The binder, an antibody Fv, covers a surface of large ribosomal subunit protein uL24 where strands meet loops and lysines lie among nonpolar side chains.

Target: MQIRKGDTVVVISGKDKGKVGTVLRAIPKANKVVVEGVNVQTKHAKATRTSASEIKHIEGPIDASNVMFYEKDSKQGVRLGTKIENGKKVRYSKKTNAVVD

Starting design: VH: QVQLVQSGAEVKKPGASVKVSCKASGYEIMRHLMNWMRQAPGQGLEWMGFIFPVIDKTTYADKFQGRVTFTLDTSISTAYMELSRLRSDDTAVYYCARGNVDHGQALDYWGQGTLVTVSS VL: DVVMTQSPLSLPVTLGQPASISCRSSQSLLQSDGNNYLHWYLQKPGQSPQLLIYLGSNRYSGVPDRFSGSGSGTDFTLKISRVEAEDVGVYYCMQSLNELRTFGQGTKLEIK

Modelled complex:
């Protein structure tokens, strides 16, 4: 999975198609990501001794195949490759060949 | 100040093609779906499909698959719809409209419409 | 495809009286985010359609508060509390649940 926490991604399928957000968490074993403002679910938290009943809006995980890395400068979703640059493994845009790290 | 301005009316013969333009201003055209609809005289709205500019991907309604092509020229913020092998029942007003990504893809801004008349 | 069915198809109304338009979908339009992916448009005579209500019940900017949307799942209603002359036109519902969009047939509102 090429998508990492902190990446900016665009949703390419589903109800959130077109939304752009930051990856809050990556879940490589499940091939899932949690993206800010994406797959927001409404939950009713029960009242407790220290807090009242409330409605919460929490991002759920989505399949990593439903997002692409978002290149801010070109405003495009791009697929990523990996290459060695200056002795380090870096990710690059397959569309522009620019390093994204 | 979002605006969608379409090209002018066209008269075509059966078998020809038509290409309608939709120039967007006042927003980032890359961030929103661009939808195309048509409306035959006295009839309801019919969705034709959309282009998803951020990944340059199109989705077409089955009825138009194989006859319609959506394209985008980002340098001039203009979307295009081309319909080929025209026939008389393609006579309609054609609309572009922006799908608002933050409003569940509601069509919040519409072009003024382009009348395409197909007659021998 | 999700089929959208409007009723009535023709709606004559006396000025100042309420109006109600129904839209039914062949599948639930309610998503896990709590939103219904159903939108309402008005096409006034000679004009392009304009958005009235998005996501079931949200009034679009500039739309008078006499317009309201309600319903959930498969059954939706657009209400006009007091019809004005400028409300004449054809009303459409549209779903955006999946990749394919579909419109209802339209409801023509007229002043009788």
């Amino acid at each position: 999975m090429q998508i990492r926490k902190g990446d900016t991604v665009v949703v390419i399928s589903g109800k959130d198609k077109g939304k752009v957000g930051t990856v809050l968490r990556a879940i490589p074993k499940a091939n899932k990501v949690v993206v800010e403002g994406v797959n927001v679910q409404t939950k009713h938290a029960k009242a407790t001794r220290t807090s009242a009943s409330e409605i919460k809006h929490i991002e759920g995980p989505i399949d990593a195949s439903n997002v692409m890395f978002y290149e801010k400068d070109s405003k495009q979703g791009v697929r990523l490759g990996t290459k060695i640059e200056n002795g380090k493994k870096v990710r690059y845009s397959k569309k522009t060949n620019a390093v994204v790290d | 100040q979002v605006q969608l301005v379409q090209s002018g009316a066209e008269v075509k013969k059966p078998g020809a093609s038509v290409k309608v333009s939709c120039k967007a201003s006042g927003y980032e055209i890359m961030r929103h779906l661009m939808n195309w609809m048509r409306q035959a005289p006295g009839q309801g709205l019919e969705w034709m499909g959309f282009i998803f500019p951020v990944i340059d991907k199109t989705t077409y309604a089955d009825k138009f698959q194989g006859r319609v092509t959506f394209t985008l020229d980002t340098s001039i913020s203009t979307a295009y719809m081309e319909l080929s092998r025209l026939r008389s029942d393609d006579t309609a007003v054609y609309y572009c409209a922006r799908g608002n990504v933050d409003h569940g893809q509601a069509l919040d801004y519409w072009g003024q419409g382009t009348l395409v008349t197909v007659s021998s | 495809d999700v089929v959208m069915t409007q009723s009535p198809l023709s709606l004559p109304v006396t000025l100042g009286q309420p109006a109600s338009i129904s839209c039914r979908s062949s599948q639930s339009l309610l998503q896990s985010d709590g939103n219904n992916y159903l939108h309402w448009y008005l096409q006034k005579p000679g004009q392009s359609p304009q958005l009235l209500i998005y996501l079931g019940s949200n009034r679009y900017s500039g739309v008078p508060d006499r317009f309201s949307g309600s319903g959930s799942g498969t059954d939706f209603t657009l209400k006009i509390s007091r019809v004005e002359a400028e409300d004449v036109g054809v009303y459409y519902c549209m779903q955006s649940l999946n990749e394919l969009r579909t419109f209802g047939q339209g409801t023509k509102l007229e002043i009788k």

All structures and binding changes here come from computer prediction, not from experiments. Numbering runs sequentially along each chain. Binder residues are marked VH or VL, and unmarked residues belong to the target.

## VH 50 and 52

What do two added hydroxyls, VH Phe50→Tyr and Phe52→Tyr, do in CDR-H2? Predicted binding is greatly reduced, so the starting design stays. Both phenylalanines rest against Lys17, and VH Phe52 also meets Ile12 and Gly18. Burying polar groups there may be costly, but this candidate cannot be placed reliably, and neither swap can be singled out.

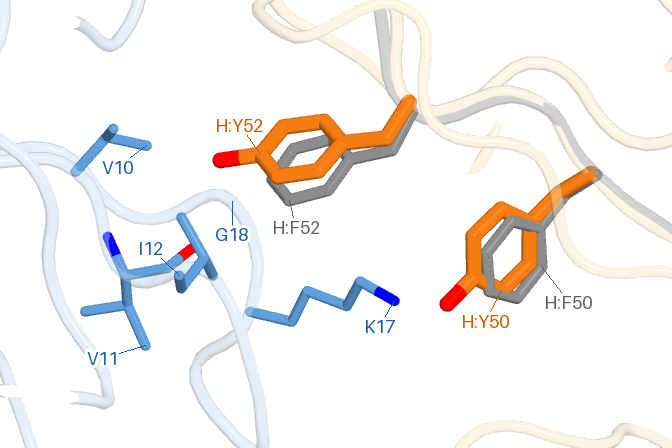
VH Phe50→Tyr and Phe52→Tyr are overlaid on the earlier pose, old side chains gray and new orange, with target residues including Ile12, Lys17 and Gly18 blue. Here and below, any dashes link polar atoms that lie close in one sampled model; some don't hold up in repeat predictions, and the text doesn't count them.

## VH 57 and VL 99

How about VH Lys57→Glu with VL Glu99→Asp? This candidate scores far above the start and becomes the best design so far. In CDR-H2, a lysine with no stable partner gives way to a glutamate that forms a salt bridge with Lys17, while the shorter CDR-L3 acid keeps its own bridge to that residue. Better charge pairing is a likely reason, though the swaps are not tested separately.

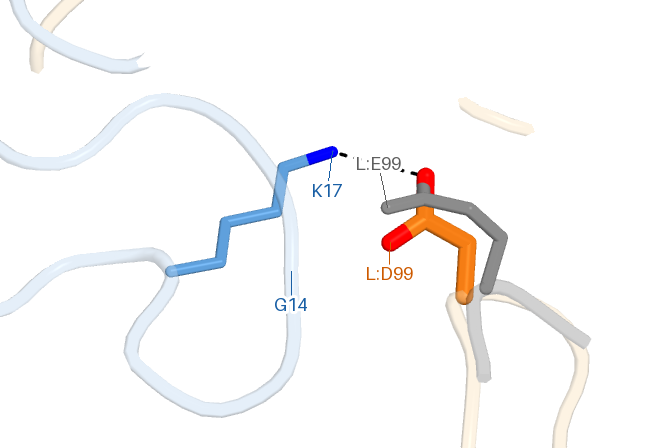
VL Glu99→Asp is shown with Gly14 and Lys17.

## VH 54 and 101

Can two valines turn polar, through VH Val54→Gln and Val101→Ser? The predicted effect is strongly negative, and neither is kept. In CDR-H2, VH 54 retains its backbone hydrogen bond with Gly77 but loses Gln76; in CDR-H3, VH 101 retains Gly18 but loses Lys19. The lost packing may outweigh contacts gained nearby.

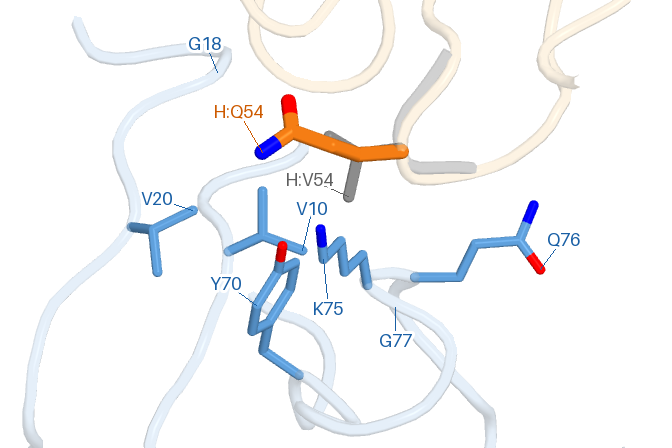
VH Val54→Gln appears with Val10, Tyr70, Gln76 and Gly77.

## VH 54 and VL 32

What if VH Val54→Gln comes with VL Ser32→Tyr? The pair scores far below the best design so far. In CDR-L1, tyrosine turns a glancing contact into packing on Gln41 and a backbone hydrogen bond with Thr42. The glutamine bonds to the Gly18 backbone but gives up Tyr70 and Gln76. Shared by two poor candidates, it is suspect, though never isolated.

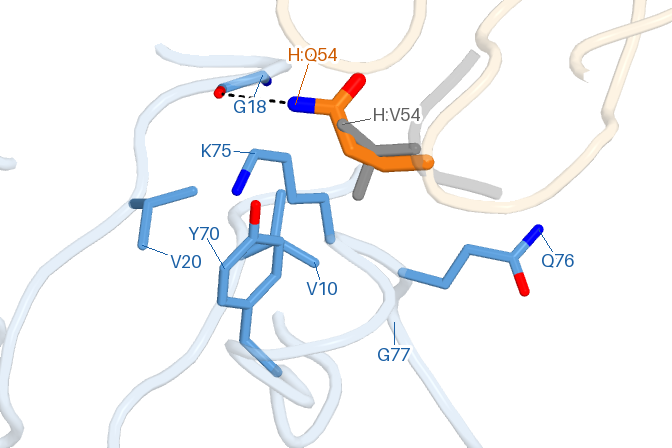
VH Val54→Gln is drawn with Val10, Gly18, Tyr70 and Gly77.

## VH 28 and 54

Do a shorter acid and a ring, VH Glu28→Asp and Val54→Phe, suit this surface? Together they are predicted to be very damaging. The ring adds contacts with Val20 and Lys75, but in CDR-H1, VH 28 loses its salt bridge to Lys75 and VH Met30 also leaves that lysine. Short reach, crowding or both could be responsible.

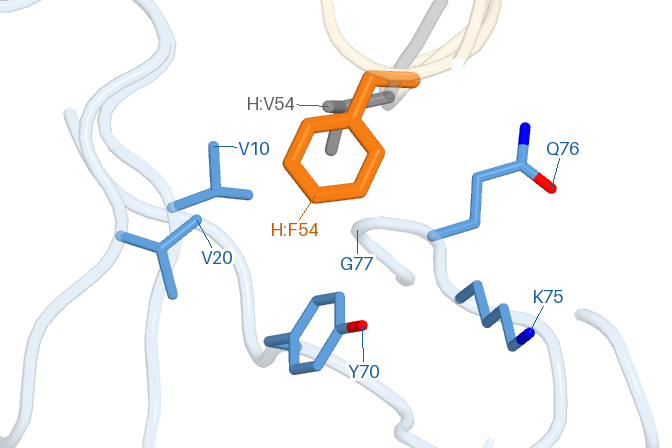
VH Val54→Phe sits among Val10, Val20, Tyr70 and Lys75.

## VH 31 and 54

Where do VH Arg31→Glu and Val54→Ala lead? Predicted binding is improved, and both swaps carry forward. The CDR-H1 arginine only grazes Gly18, whereas glutamate takes over the Lys75 salt bridge from VH Glu28. Alanine sheds valine's packing on Val10, Tyr70 and Gln76 but preserves the backbone bond with Gly77. Replacing a positive charge near a lysine plausibly helps, though the smaller side chain may also contribute.

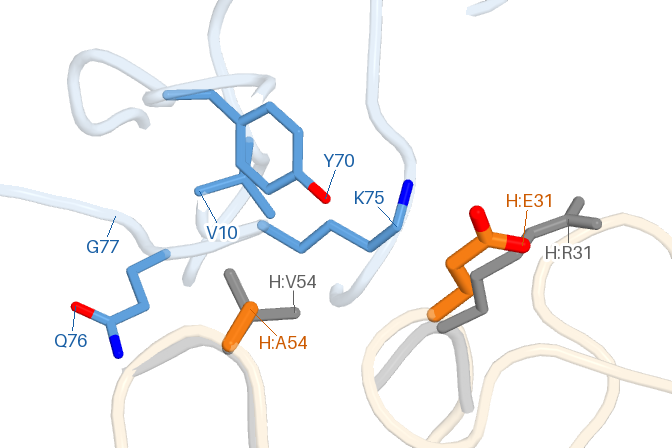
VH Arg31→Glu and Val54→Ala are shown with Val10, Lys75 and Gly77.

## VH 105

Is an acid welcome in CDR-H3, as VH Gln105→Asp? The candidate scores far below the best design so far and has no dependable pose. Glutamine hydrogen-bonds to the Lys17 backbone. Aspartate is shorter and its side chain cannot donate a hydrogen bond, which may explain the drop.

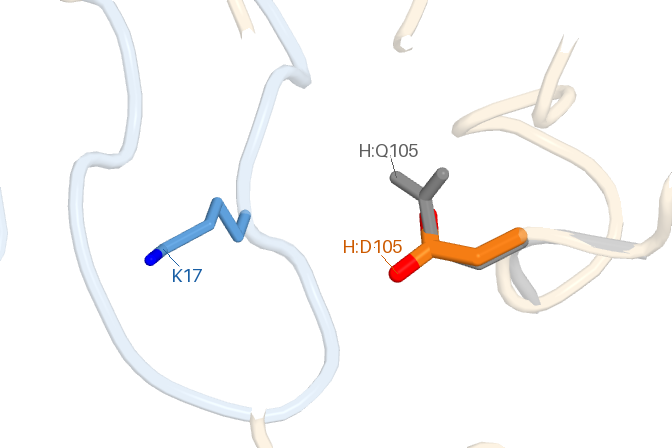
VH Gln105→Asp is overlaid on the earlier pose beside Lys17.

## VL 37

What follows from VL Tyr37→Ile in CDR-L1? Predicted binding is sharply reduced, so tyrosine stays. Its ring lies against Lys15, while isoleucine finds no lasting contact. The broad aromatic face probably supports the lysine's carbon chain in a way the shorter, branched residue cannot.

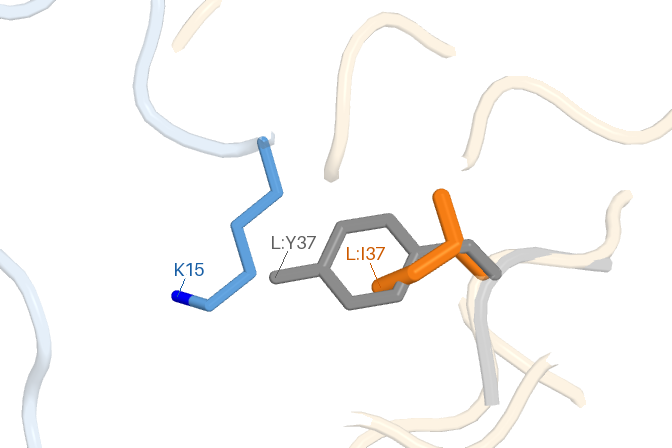
VL Tyr37→Ile appears with Lys15.

## VH 33

Does VH Leu33→Met in CDR-H1 matter? It is predicted to be advantageous and joins the best design so far. Leucine only brushes Lys17 and Gly18; methionine packs against Lys17, presumably because it is longer and more flexible. VL Asp99 also gains packing on that lysine, although VH Phe52 loses Ile12.

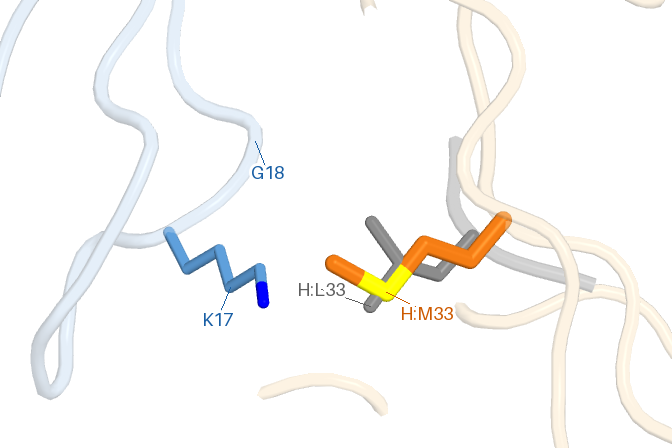
VH Leu33→Met is drawn with Lys17 and Gly18.

## VH 101

How does a larger side chain fare, with VH Val101→Tyr? The predicted effect is negative, and valine remains. Both residues contact Gly18 and Lys19, so the contacts do not explain the difference. A compact side chain may simply fit better.

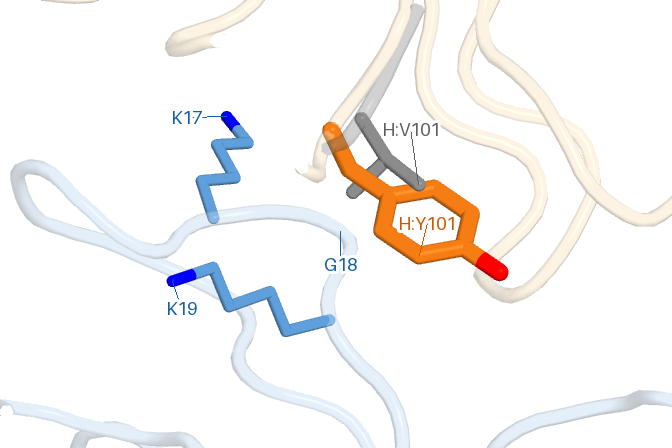
VH Val101→Tyr is shown beside Lys17, Gly18 and Lys19.

## VH 50 and 101

And VH Phe50→Tyr with Val101→Pro? Predicted binding is essentially unchanged, and the swaps are not adopted. Tyrosine turns a faint contact with Lys17 into a hydrogen bond, while VL Asp99 loses its packing there. Proline, compact and nonpolar like valine, holds Gly18 and Lys19. Each swap may be neutral, or their effects may cancel.

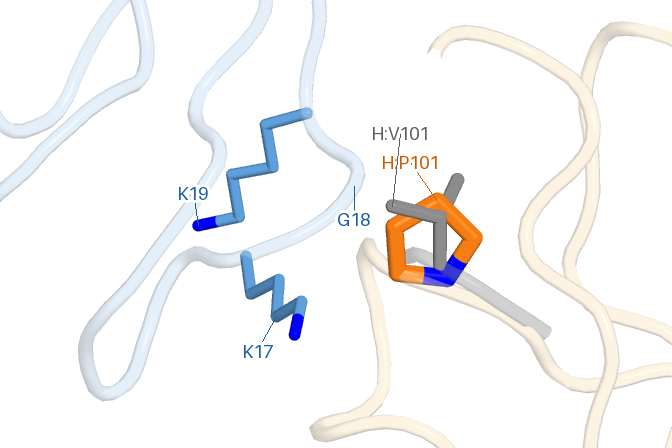
VH Val101→Pro appears beside Lys17, Gly18 and Lys19.

## Aspartates at VH 31 and 101

What happens with VH Glu31→Asp and Val101→Asp? Predicted binding is greatly reduced. The Lys75 salt bridge and the contacts with Gly18 and Lys19 all survive, but the binder shifts on the target. A charge may sit poorly in valine's place, though the contacts alone give no explanation.

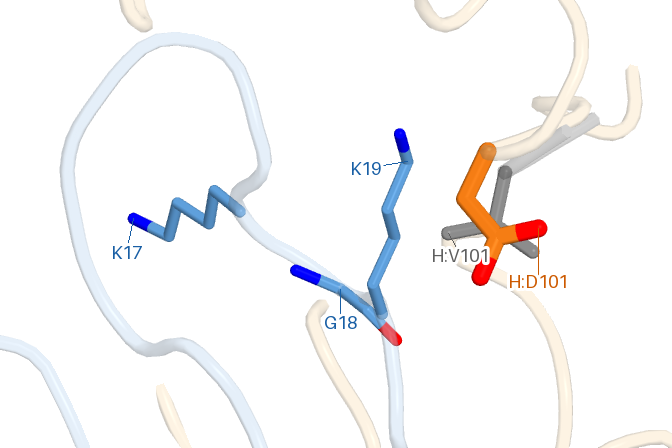
VH Val101→Asp is drawn with Lys17, Gly18 and Lys19.

## VH 33 and VL 99

How do two glutamates near Lys17 fare, from VH Met33→Glu and VL Asp99→Glu? They are predicted to be severely damaging, and no trustworthy pose emerges. Both original residues pack against Lys17, the aspartate also forming a salt bridge. Another acid may crowd like charges while removing nonpolar contact, but the longer VL side chain could share the blame.

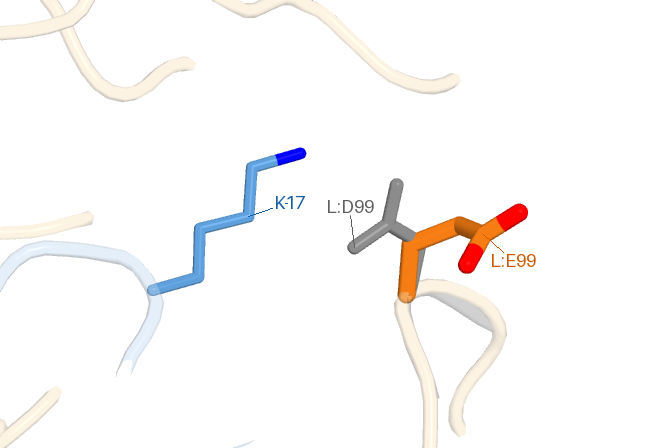
VL Asp99→Glu is overlaid on the earlier pose near Lys17.

## VH 28 and 56

What comes of replacing two acids, with VH Glu28→Arg and Asp56→Tyr? This candidate scores below the best design so far. Arginine still lies against Lys75, neither residue at VH 56 engages the target steadily, and VL Asp99 loses its packing on Lys17. Repulsion between arginine and Lys75 is one possible cause.

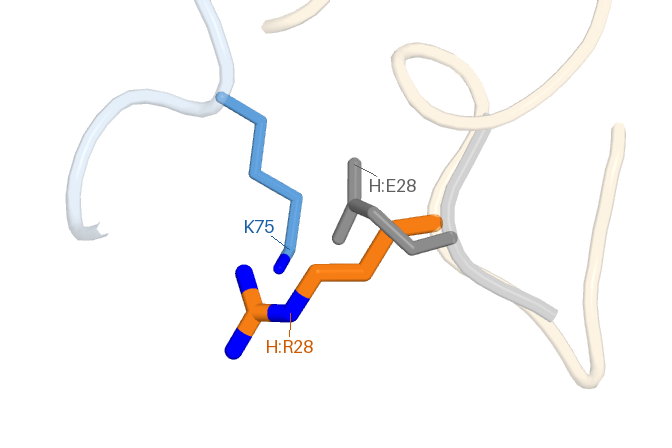
VH Glu28→Arg is shown with Lys75.

## Amide and ring at VH 31 and 101

What about VH Glu31→Gln with Val101→Trp? The predicted effect is strongly negative. Glutamine touches Lys75 but cannot form the salt bridge, and tryptophan meets the same Gly18 and Lys19 as valine. Lost charge pairing, added bulk or both may outweigh the new contacts of VL Asp33 with Val40 and Thr42.

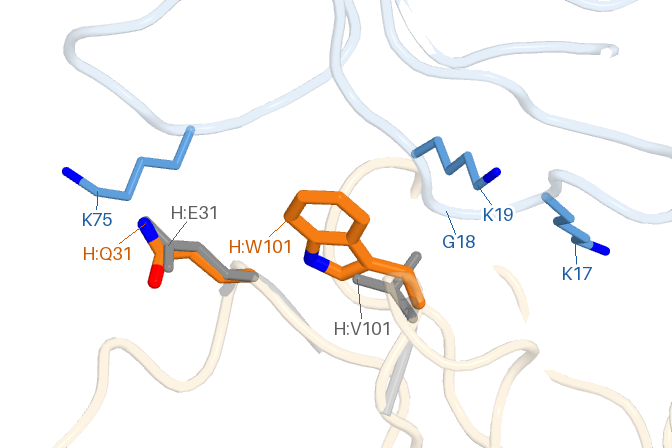
VH Glu31→Gln and Val101→Trp appear with Gly18, Lys19 and Lys75.

## VH 52 and VL 33

What if one ring goes and another arrives, through VH Phe52→Gln and VL Asp33→Trp? Predicted binding is greatly reduced, and the binder's placement becomes uncertain. The phenylalanine covers Val10, Lys17 and Gly18, and the CDR-L1 aspartate rests against Lys15. Losing that nonpolar cover or putting bulk beside Lys15 could each be disruptive.

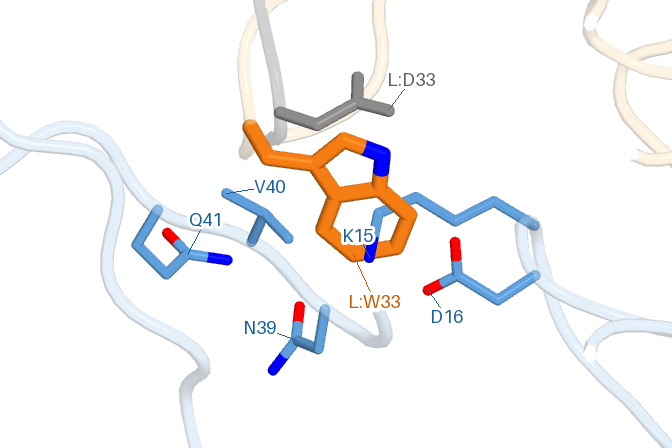
VL Asp33→Trp is overlaid on the earlier pose near Lys15, Asn39 and Gln41.

## What this surface asks of a binder

The best design overall scores far above the start. It carries VH Arg31→Glu, Leu33→Met, Val54→Ala and Lys57→Glu, along with VL Glu99→Asp.

Final design: VH: QVQLVQSGAEVKKPGASVKVSCKASGYEIMEHMMNWMRQAPGQGLEWMGFIFPAIDETTYADKFQGRVTFTLDTSISTAYMELSRLRSDDTAVYYCARGNVDHGQALDYWGQGTLVTVSS VL: DVVMTQSPLSLPVTLGQPASISCRSSQSLLQSDGNNYLHWYLQKPGQSPQLLIYLGSNRYSGVPDRFSGSGSGTDFTLKISRVEAEDVGVYYCMQSLNDLRTFGQGTKLEIK

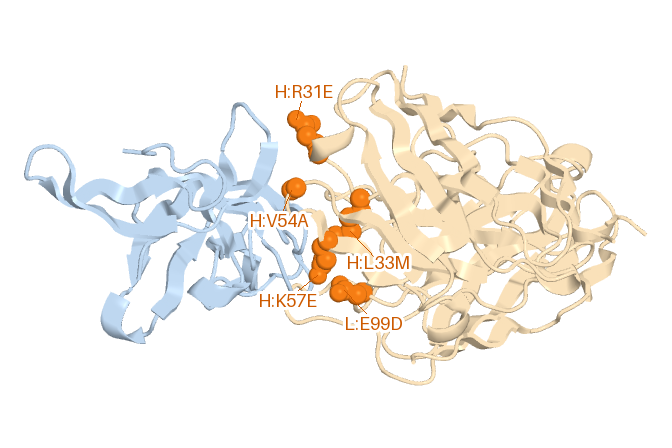
The whole complex shows the target in pale blue and the binder in pale orange, with side chains changed from the start as orange spheres.

The predictions favor meeting the target's lysines with both charge and packing. Lys17 takes acids at VH 57 and VL 99, methionine at VH 33, phenylalanine at VH 52, and a hydrogen bond to its backbone from VH Gln105. Lys75 pairs with VH Glu31, and Lys15 favors the ring of VL Tyr37.

Elsewhere, they favor compact nonpolar residues: alanine at VH 54, whose backbone bonds with Gly77, and valine or perhaps proline at VH 101. VH Ile55 covers Ile12 and Met68 but is never varied.

Single swaps argue against aspartate at VH 105, isoleucine at VL 37 and tyrosine at VH 101. Paired swaps suggest, less firmly, avoiding larger residues at VH 54, polar ones at VH 52 or VH 101, an acid at VH 33, and positive charge beside Lys75.